# Side-chain chemistry of a minibinder against an acireductone dioxygenase-like protein

A surface that mixes exposed methionines and leucines with charged groups and strand backbone poses a chemical problem: a binder must cover the nonpolar atoms while leaving the polar ones with partners or access to water. The site examined here, on the probable inactive acireductone dioxygenase from Rhabditida, was of this kind.

Target sequence: MQIWHMEPFPCGDRRLPHHVFPPKKITADQLLQLTGVVYYKVDLDDTVAMKKRLSRVKNERKVNSSDMLTINDSIPDINDKLEEYYEPTTKDQDVVSLIMDGSCYYDVEPEEDEWIRIHLERGDLIVIPKGVSHRFTVTPQNYVQMQRFFPKKPDDVQG

Starting 74-residue minibinder: MDEEDEEELLEFLAMLKIVKLNRDNPKKLGFILKLRIRYDFDKNKAYAYLYTSNGTKRLEFSKEELLEELEEKQ

All structures and binding effects described here were model predictions, and experiments might show something different. Each trial applied script-chosen mutations to the parent, meaning the best binder so far, and was judged against it. Mutated positions always belong to the binder.

## The binder's helices

Trial 1 changed L to N at position 70, where the second helix rested against target T47. The mutation was predicted to improve binding and was kept. N70 had no persistent partner, but binder L16 now met target M100, and binder R23 formed a salt bridge with target D101. These distant gains may have helped, though the local contacts offered no explanation.

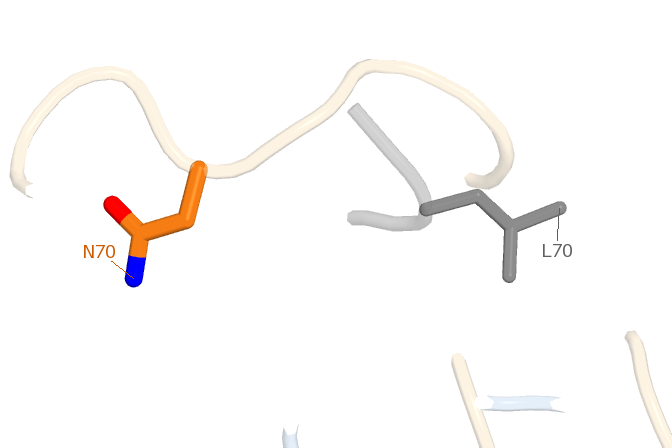
L to N at position 70, with the old binder overlaid on the new pose and no target residue near enough to draw; close-ups show old side chains in gray, new ones in orange and target residues in blue. Each close-up shows one of several predicted models, with close polar atoms joined by dashes; the description keeps to bonds found in a majority of the models.

Trial 2 changed E to L at position 8, a first-helix residue paired by charge with target K51. The variant was far less likely to bind, by the model, and was dropped. It could not be placed reliably on the target, suggesting that a hydrocarbon could not stand in for the carboxylate beside that lysine.

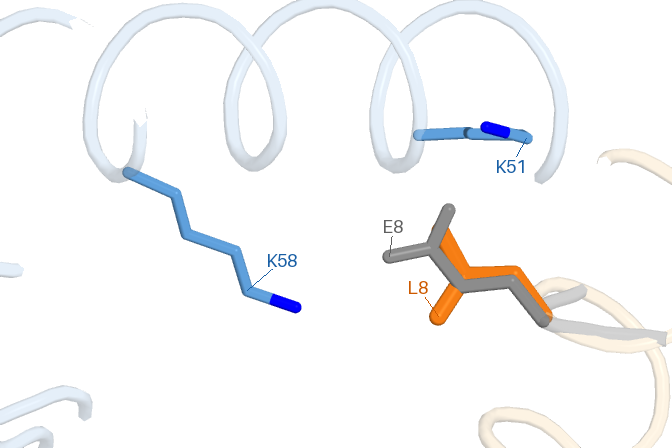
E to L at position 8, overlaid on the parent's pose, with target K51 and K58.

In trial 3, V to I at position 19 altered a residue nestled against target M68, M100 and Q145, its backbone hydrogen-bonded to Q145. Expected affinity fell sharply, and valine stayed. No dependable binding arrangement emerged, perhaps because the spot had no room for another carbon.

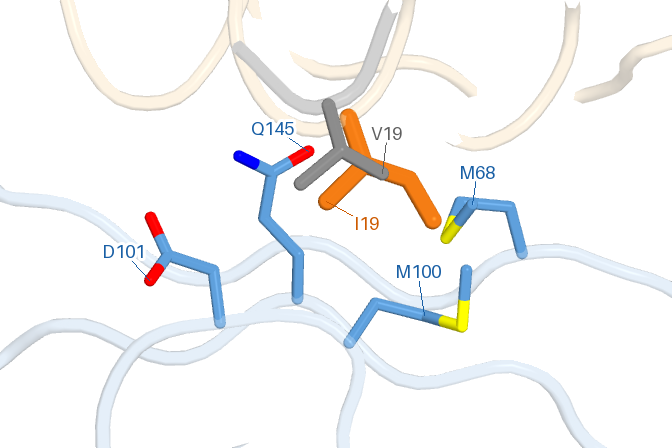
V to I at position 19, overlaid on the parent's pose, with target M68, M100, D101 and Q145.

## Aromatic side chains and the binder's strands

Trial 4 changed F to L at position 31, a loop residue lying against target T70 and I75. Predicted binding was essentially unchanged, so the parent stood. Leucine reached the same partners, and binder I32 gained contact with target M68. The aromatic ring appeared dispensable.

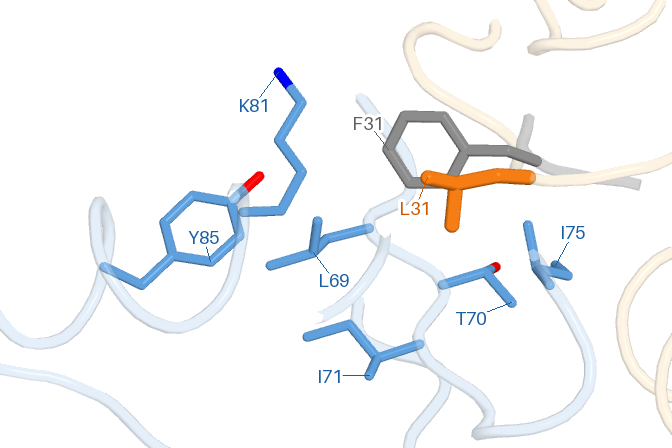
F to L at position 31, with target L69, T70, I71 and I75.

Trial 5 changed F to M at position 12, whose ring touched target L44, M50, L54, L98, M100 and Q147. This was expected to enhance affinity, and the variant became the parent. M12 lay against target T47, M50 and K51, while binder L16 lost target M100. A flexible chain may have fitted the target helix better than a rigid ring.

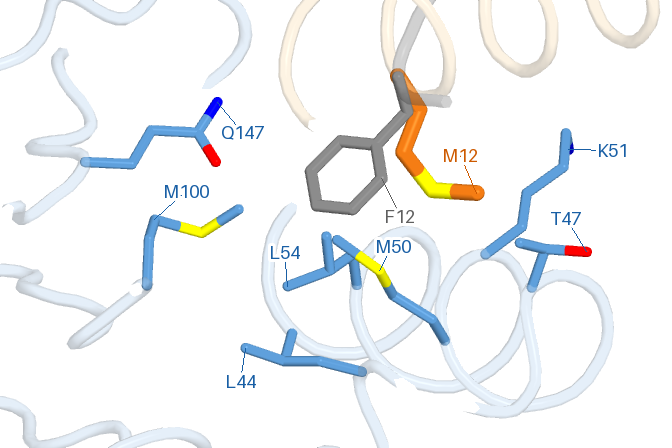
F to M at position 12, with target T47, M50, K51, L54 and M100.

In trial 6, Y to F at position 49 removed a hydroxyl from a second-strand residue with no lasting target contact. The model found binding about equally likely, and tyrosine remained. F49 also lacked a partner, probably explaining the tolerance. Elsewhere, binder I32 met target M68, and binder R23 no longer sat near the like-charged target R122.

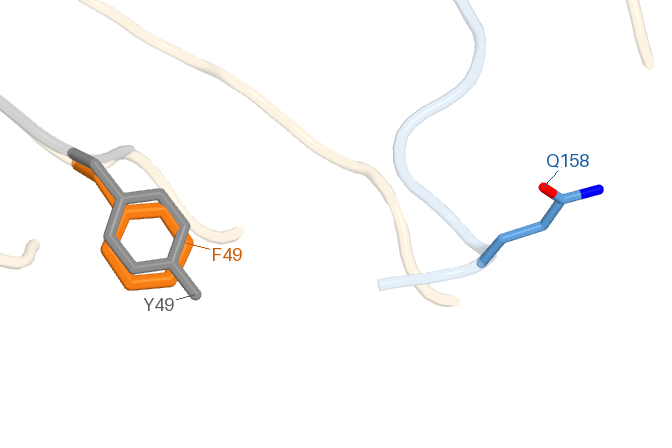
Y to F at position 49, with target Q158.

Trial 7 changed K to R at position 34, where the first strand grazed target D67 and M68. Expected affinity held level, and the mutation was not adopted. Arginine preserved both the charge and the faint contacts, consistent with a neutral exchange.

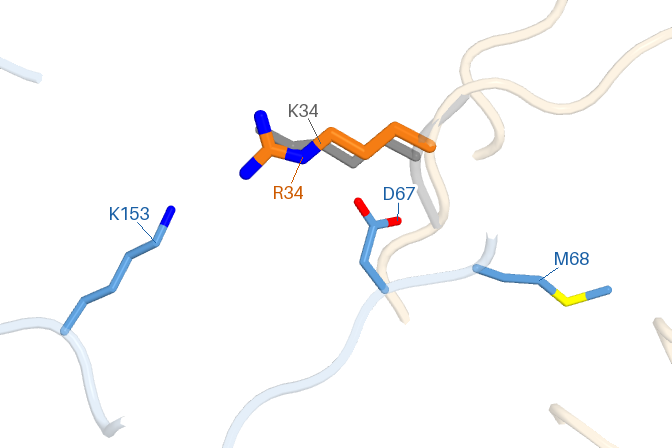
K to R at position 34, with target D67, M68 and K153.

## The first helix and the adjoining loop

Trial 8 combined I to T at position 18, N to Q at position 22 and L to M at position 35. I18 had brushed target Q145, N22 had hydrogen-bonded to it, and L35 had leaned on target M68. The set was predicted to impair binding severely and was discarded. The model gave no trustworthy complex, and no single mutation could be blamed.

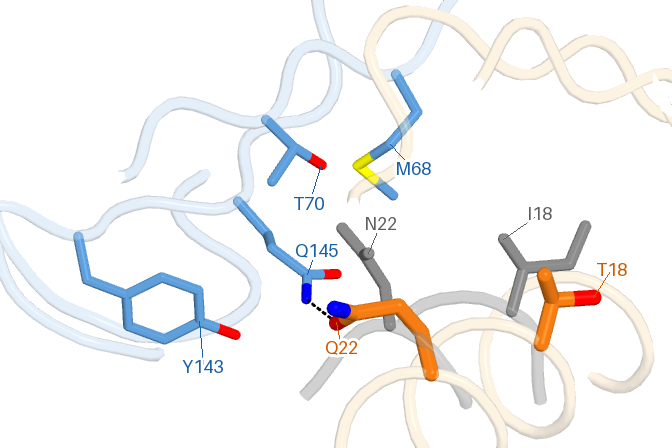
N to Q at position 22 and I to T at position 18, with target M68, T70, Y143 and Q145.

Trial 9 changed D to P at position 5, another salt-bridge partner of target K51. The variant was less likely to bind, by the model, and was set aside. Proline only skimmed the lysine. Lost charge pairing was a plausible cause, although proline can also disturb a helix.

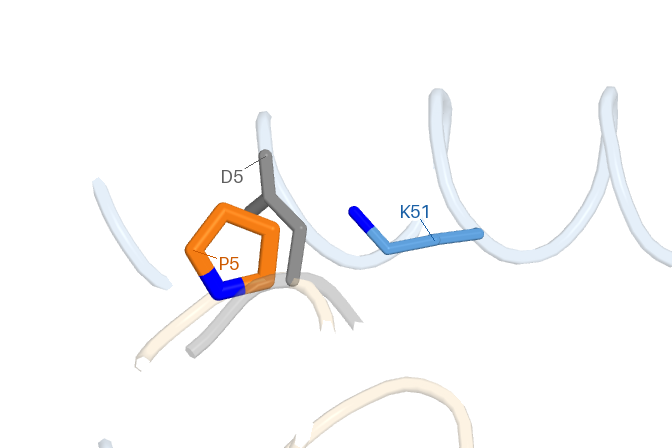
D to P at position 5, with target K51.

Trial 10 paired F to G at position 31 with K to R at position 34. F31 had covered target L69, T70, I71 and I75, while K34 lightly touched target D67 and M68. Predicted binding improved, and both mutations were carried forward. G31 made marginal contact with target N72 and I75, and R34 behaved like lysine. Since arginine alone had been neutral, glycine was the likelier contributor, perhaps by letting the loop relax.

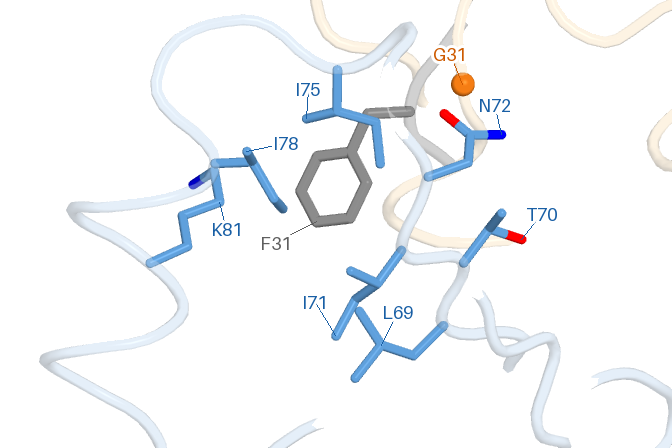
F to G at position 31, with target L69, T70, N72 and I75.

Trial 11 combined M to D at position 12, N to S at position 22 and G to F at position 31. M12 had contacted target T47, M50 and K51, N22 had hydrogen-bonded to target T70 and Q145, and G31 had grazed target N72 and I75. The combination was expected to reduce affinity greatly and was rejected. No reliable placement was found. Burying aspartate beside target M50 could have been costly, but that mutation was not tested alone.

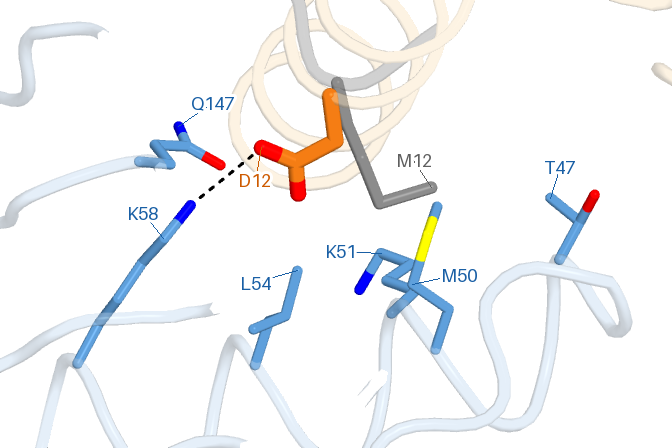
M to D at position 12, with target T47, M50, K51 and L54.

In trial 12, N to M at position 22 replaced the amide bonded to target T70 and Q145. Predicted binding scarcely moved, and asparagine was retained. Methionine lay against both residues, while binder I32 lost its backbone hydrogen bond to target T70. Packing apparently compensated for the missing polar contacts.

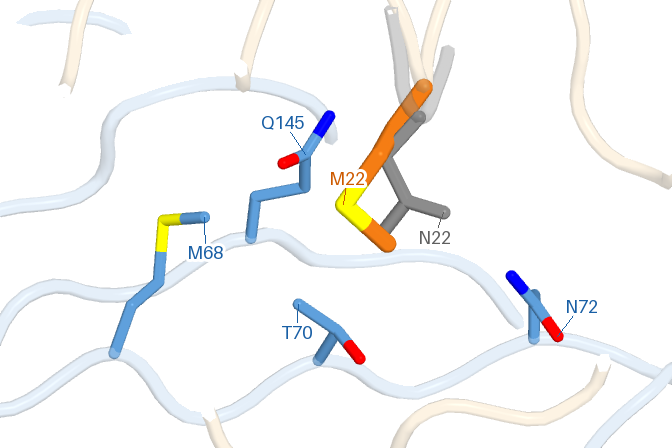
N to M at position 22, with target M68, T70, N72 and Q145.

Trial 13 changed R to N at position 23, the salt-bridge partner of target D101. By the model, binding became much less likely, so arginine stayed. N23 hardly reached target D101, Y143 and Q145. Binder V19 lost its packing against target Q145, although binder G30 gained a backbone hydrogen bond to target N72. The shorter, neutral side chain may have cost both charge attraction and support for neighbouring packing.

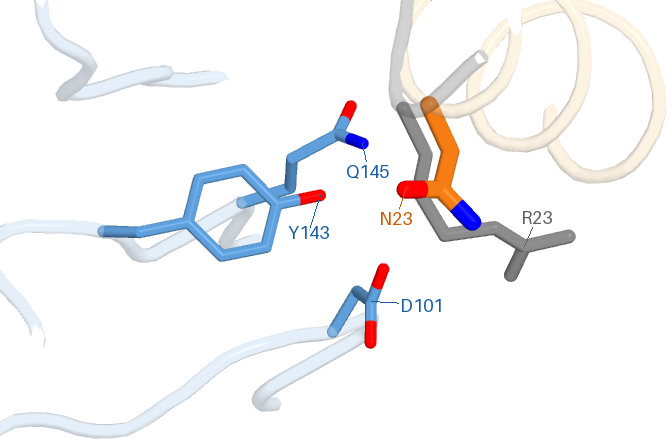
R to N at position 23, with target D101, Y143 and Q145.

Trial 14 joined D to L at position 5 with K to P at position 27. D5 had paired with target K51, and K27 had brushed target S74. The pair was predicted to impair binding and was not kept. L5 rested on K51, P27 stayed marginal, and binder S53 lost target P76. As in trial 9, removing the acid may have mattered, but the loop proline could have contributed.

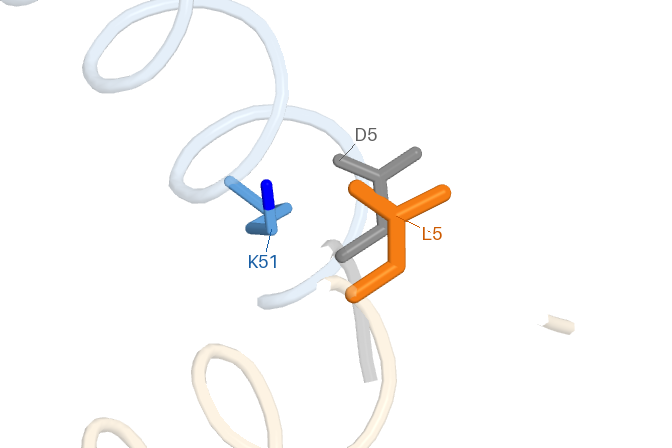
D to L at position 5, with target K51.

## The strand edge and the flanking helices

Trial 15 changed L to V at position 35, which sat against target M68. The variant was more likely to bind, by the model, and became the parent. V35 kept that contact and added a hydrogen bond between the two backbones. Binder L33 met target L69 and took over from binder I32 in bonding to the backbone of target T70. Valine's preference for extended conformations probably helped the strands pair.

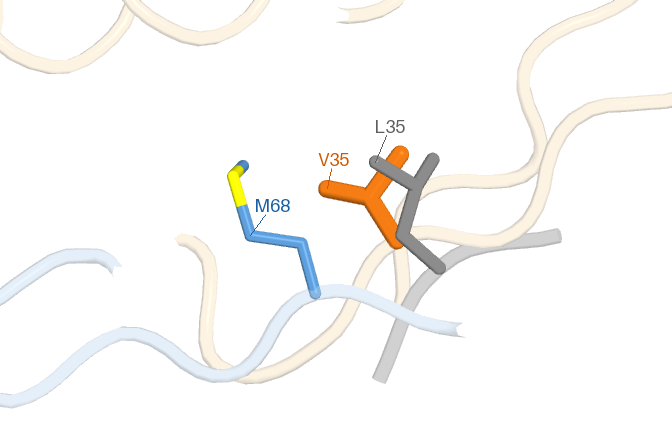
L to V at position 35, with target M68.

Trial 16 combined R to I at position 36, N to L at position 70 and K to R at position 73. R36 had skimmed target S66 and D67, and the others lacked stable partners. Expected affinity rose, and all three were kept. I36 remained peripheral, the restored L70 met target T47, and R73 hydrogen-bonded to T47 and the backbone of target L44. Binder M12, L13 and R23 lost their links to target L54, T47 and D101, respectively. Anchoring the second helix may have outweighed these losses, though individual contributions were unresolved.

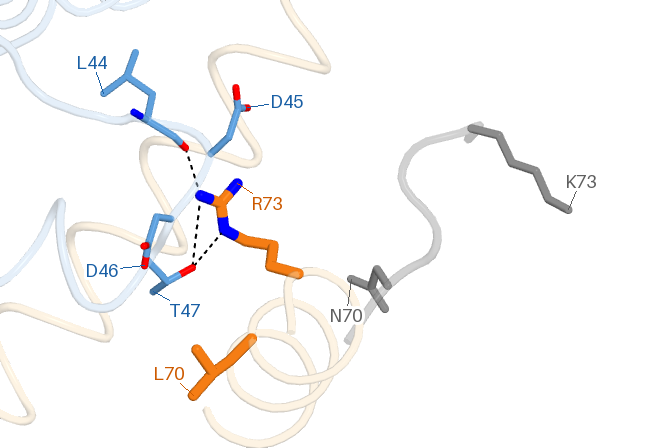
K to R at position 73 and N to L at position 70, with the old binder overlaid on the new pose beside target L44, D45, D46 and T47.

Trial 17 paired E to M at position 8 with G to D at position 31. E8 had made a salt bridge to target K51 and a hydrogen bond to target S55, while G31 grazed target S74 and I75. A large loss of affinity was predicted, and the parent stood. The binder shifted, placing M8 against target K58, V63, N64 and F149, and D31 against S74. Binder E4 paired with target K58, but binder D5 and M12 lost their links to target K51, and binder V19 left target M100. Together with trial 2, this suggested that E8 helped position the helix, although D31 might have shared the blame.

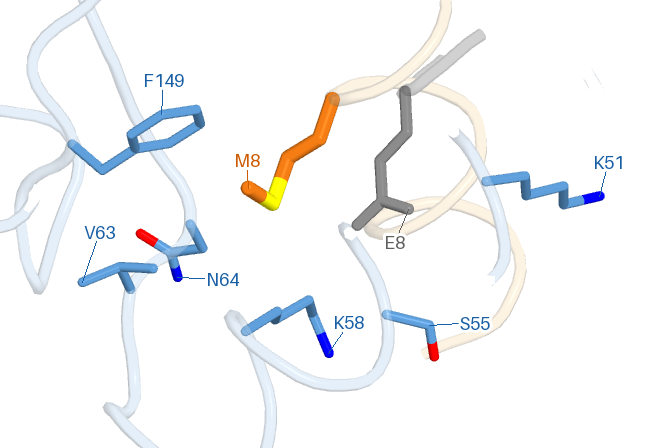
E to M at position 8, with target K51, S55, K58, V63, N64 and F149.

Trial 18 combined L to A at position 16, I to F at position 32 and L to K at position 70. L16 had covered target M50 and M100, I32 had brushed target T70 and I75, and L70 had rested on target T47. The set was expected to reduce affinity and was dropped. F32 gained packing and a backbone hydrogen bond with target T70, but A16 had no regular partner and K70 scarcely reached T47. Binder L33 also left target I75. Lost nonpolar contact was a possible cause, not attributable to one mutation.

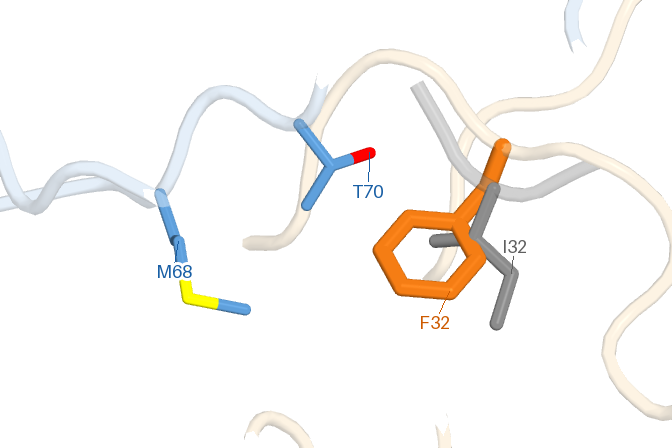
I to F at position 32, with target M68 and T70.

## The interface as a whole

The best design came from trial 16 and was far more likely to bind than the starting binder, by the model. It carried M12, G31, R34, V35, I36 and R73, with position 70 back at leucine.

Final sequence: MDEEDEEELLEMLAMLKIVKLNRDNPKKLGGILRVIIRYDFDKNKAYAYLYTSNGTKRLEFSKEELLEELEERQ

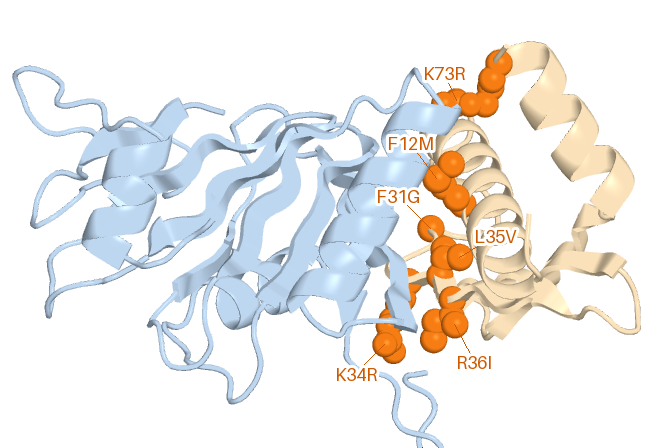
The final complex, with the target in pale blue, the binder in pale orange and side chains that differ from the start as orange spheres.

The predictions favored acidic residues at binder positions 5 and 8, facing target K51. Further along that helix, they favored flexible methionine at 12 and compact valine at 19, which with binder M15 and L16 covered target M50, M68 and M100. Position 22 accepted asparagine or methionine, and arginine was preferred to asparagine at 23, although its salt bridge did not persist. Glycine at 31 and valine at 35 suited a segment whose backbone paired with target M68 and T70. Binder L70 and R73, beside target T47, were favored only as a group with I36.

The predictions argued against removing either acid or enlarging V19. Less certainly, because the evidence came from combined mutations, they also disfavored a negative charge at position 12 and a shortened side chain at position 16.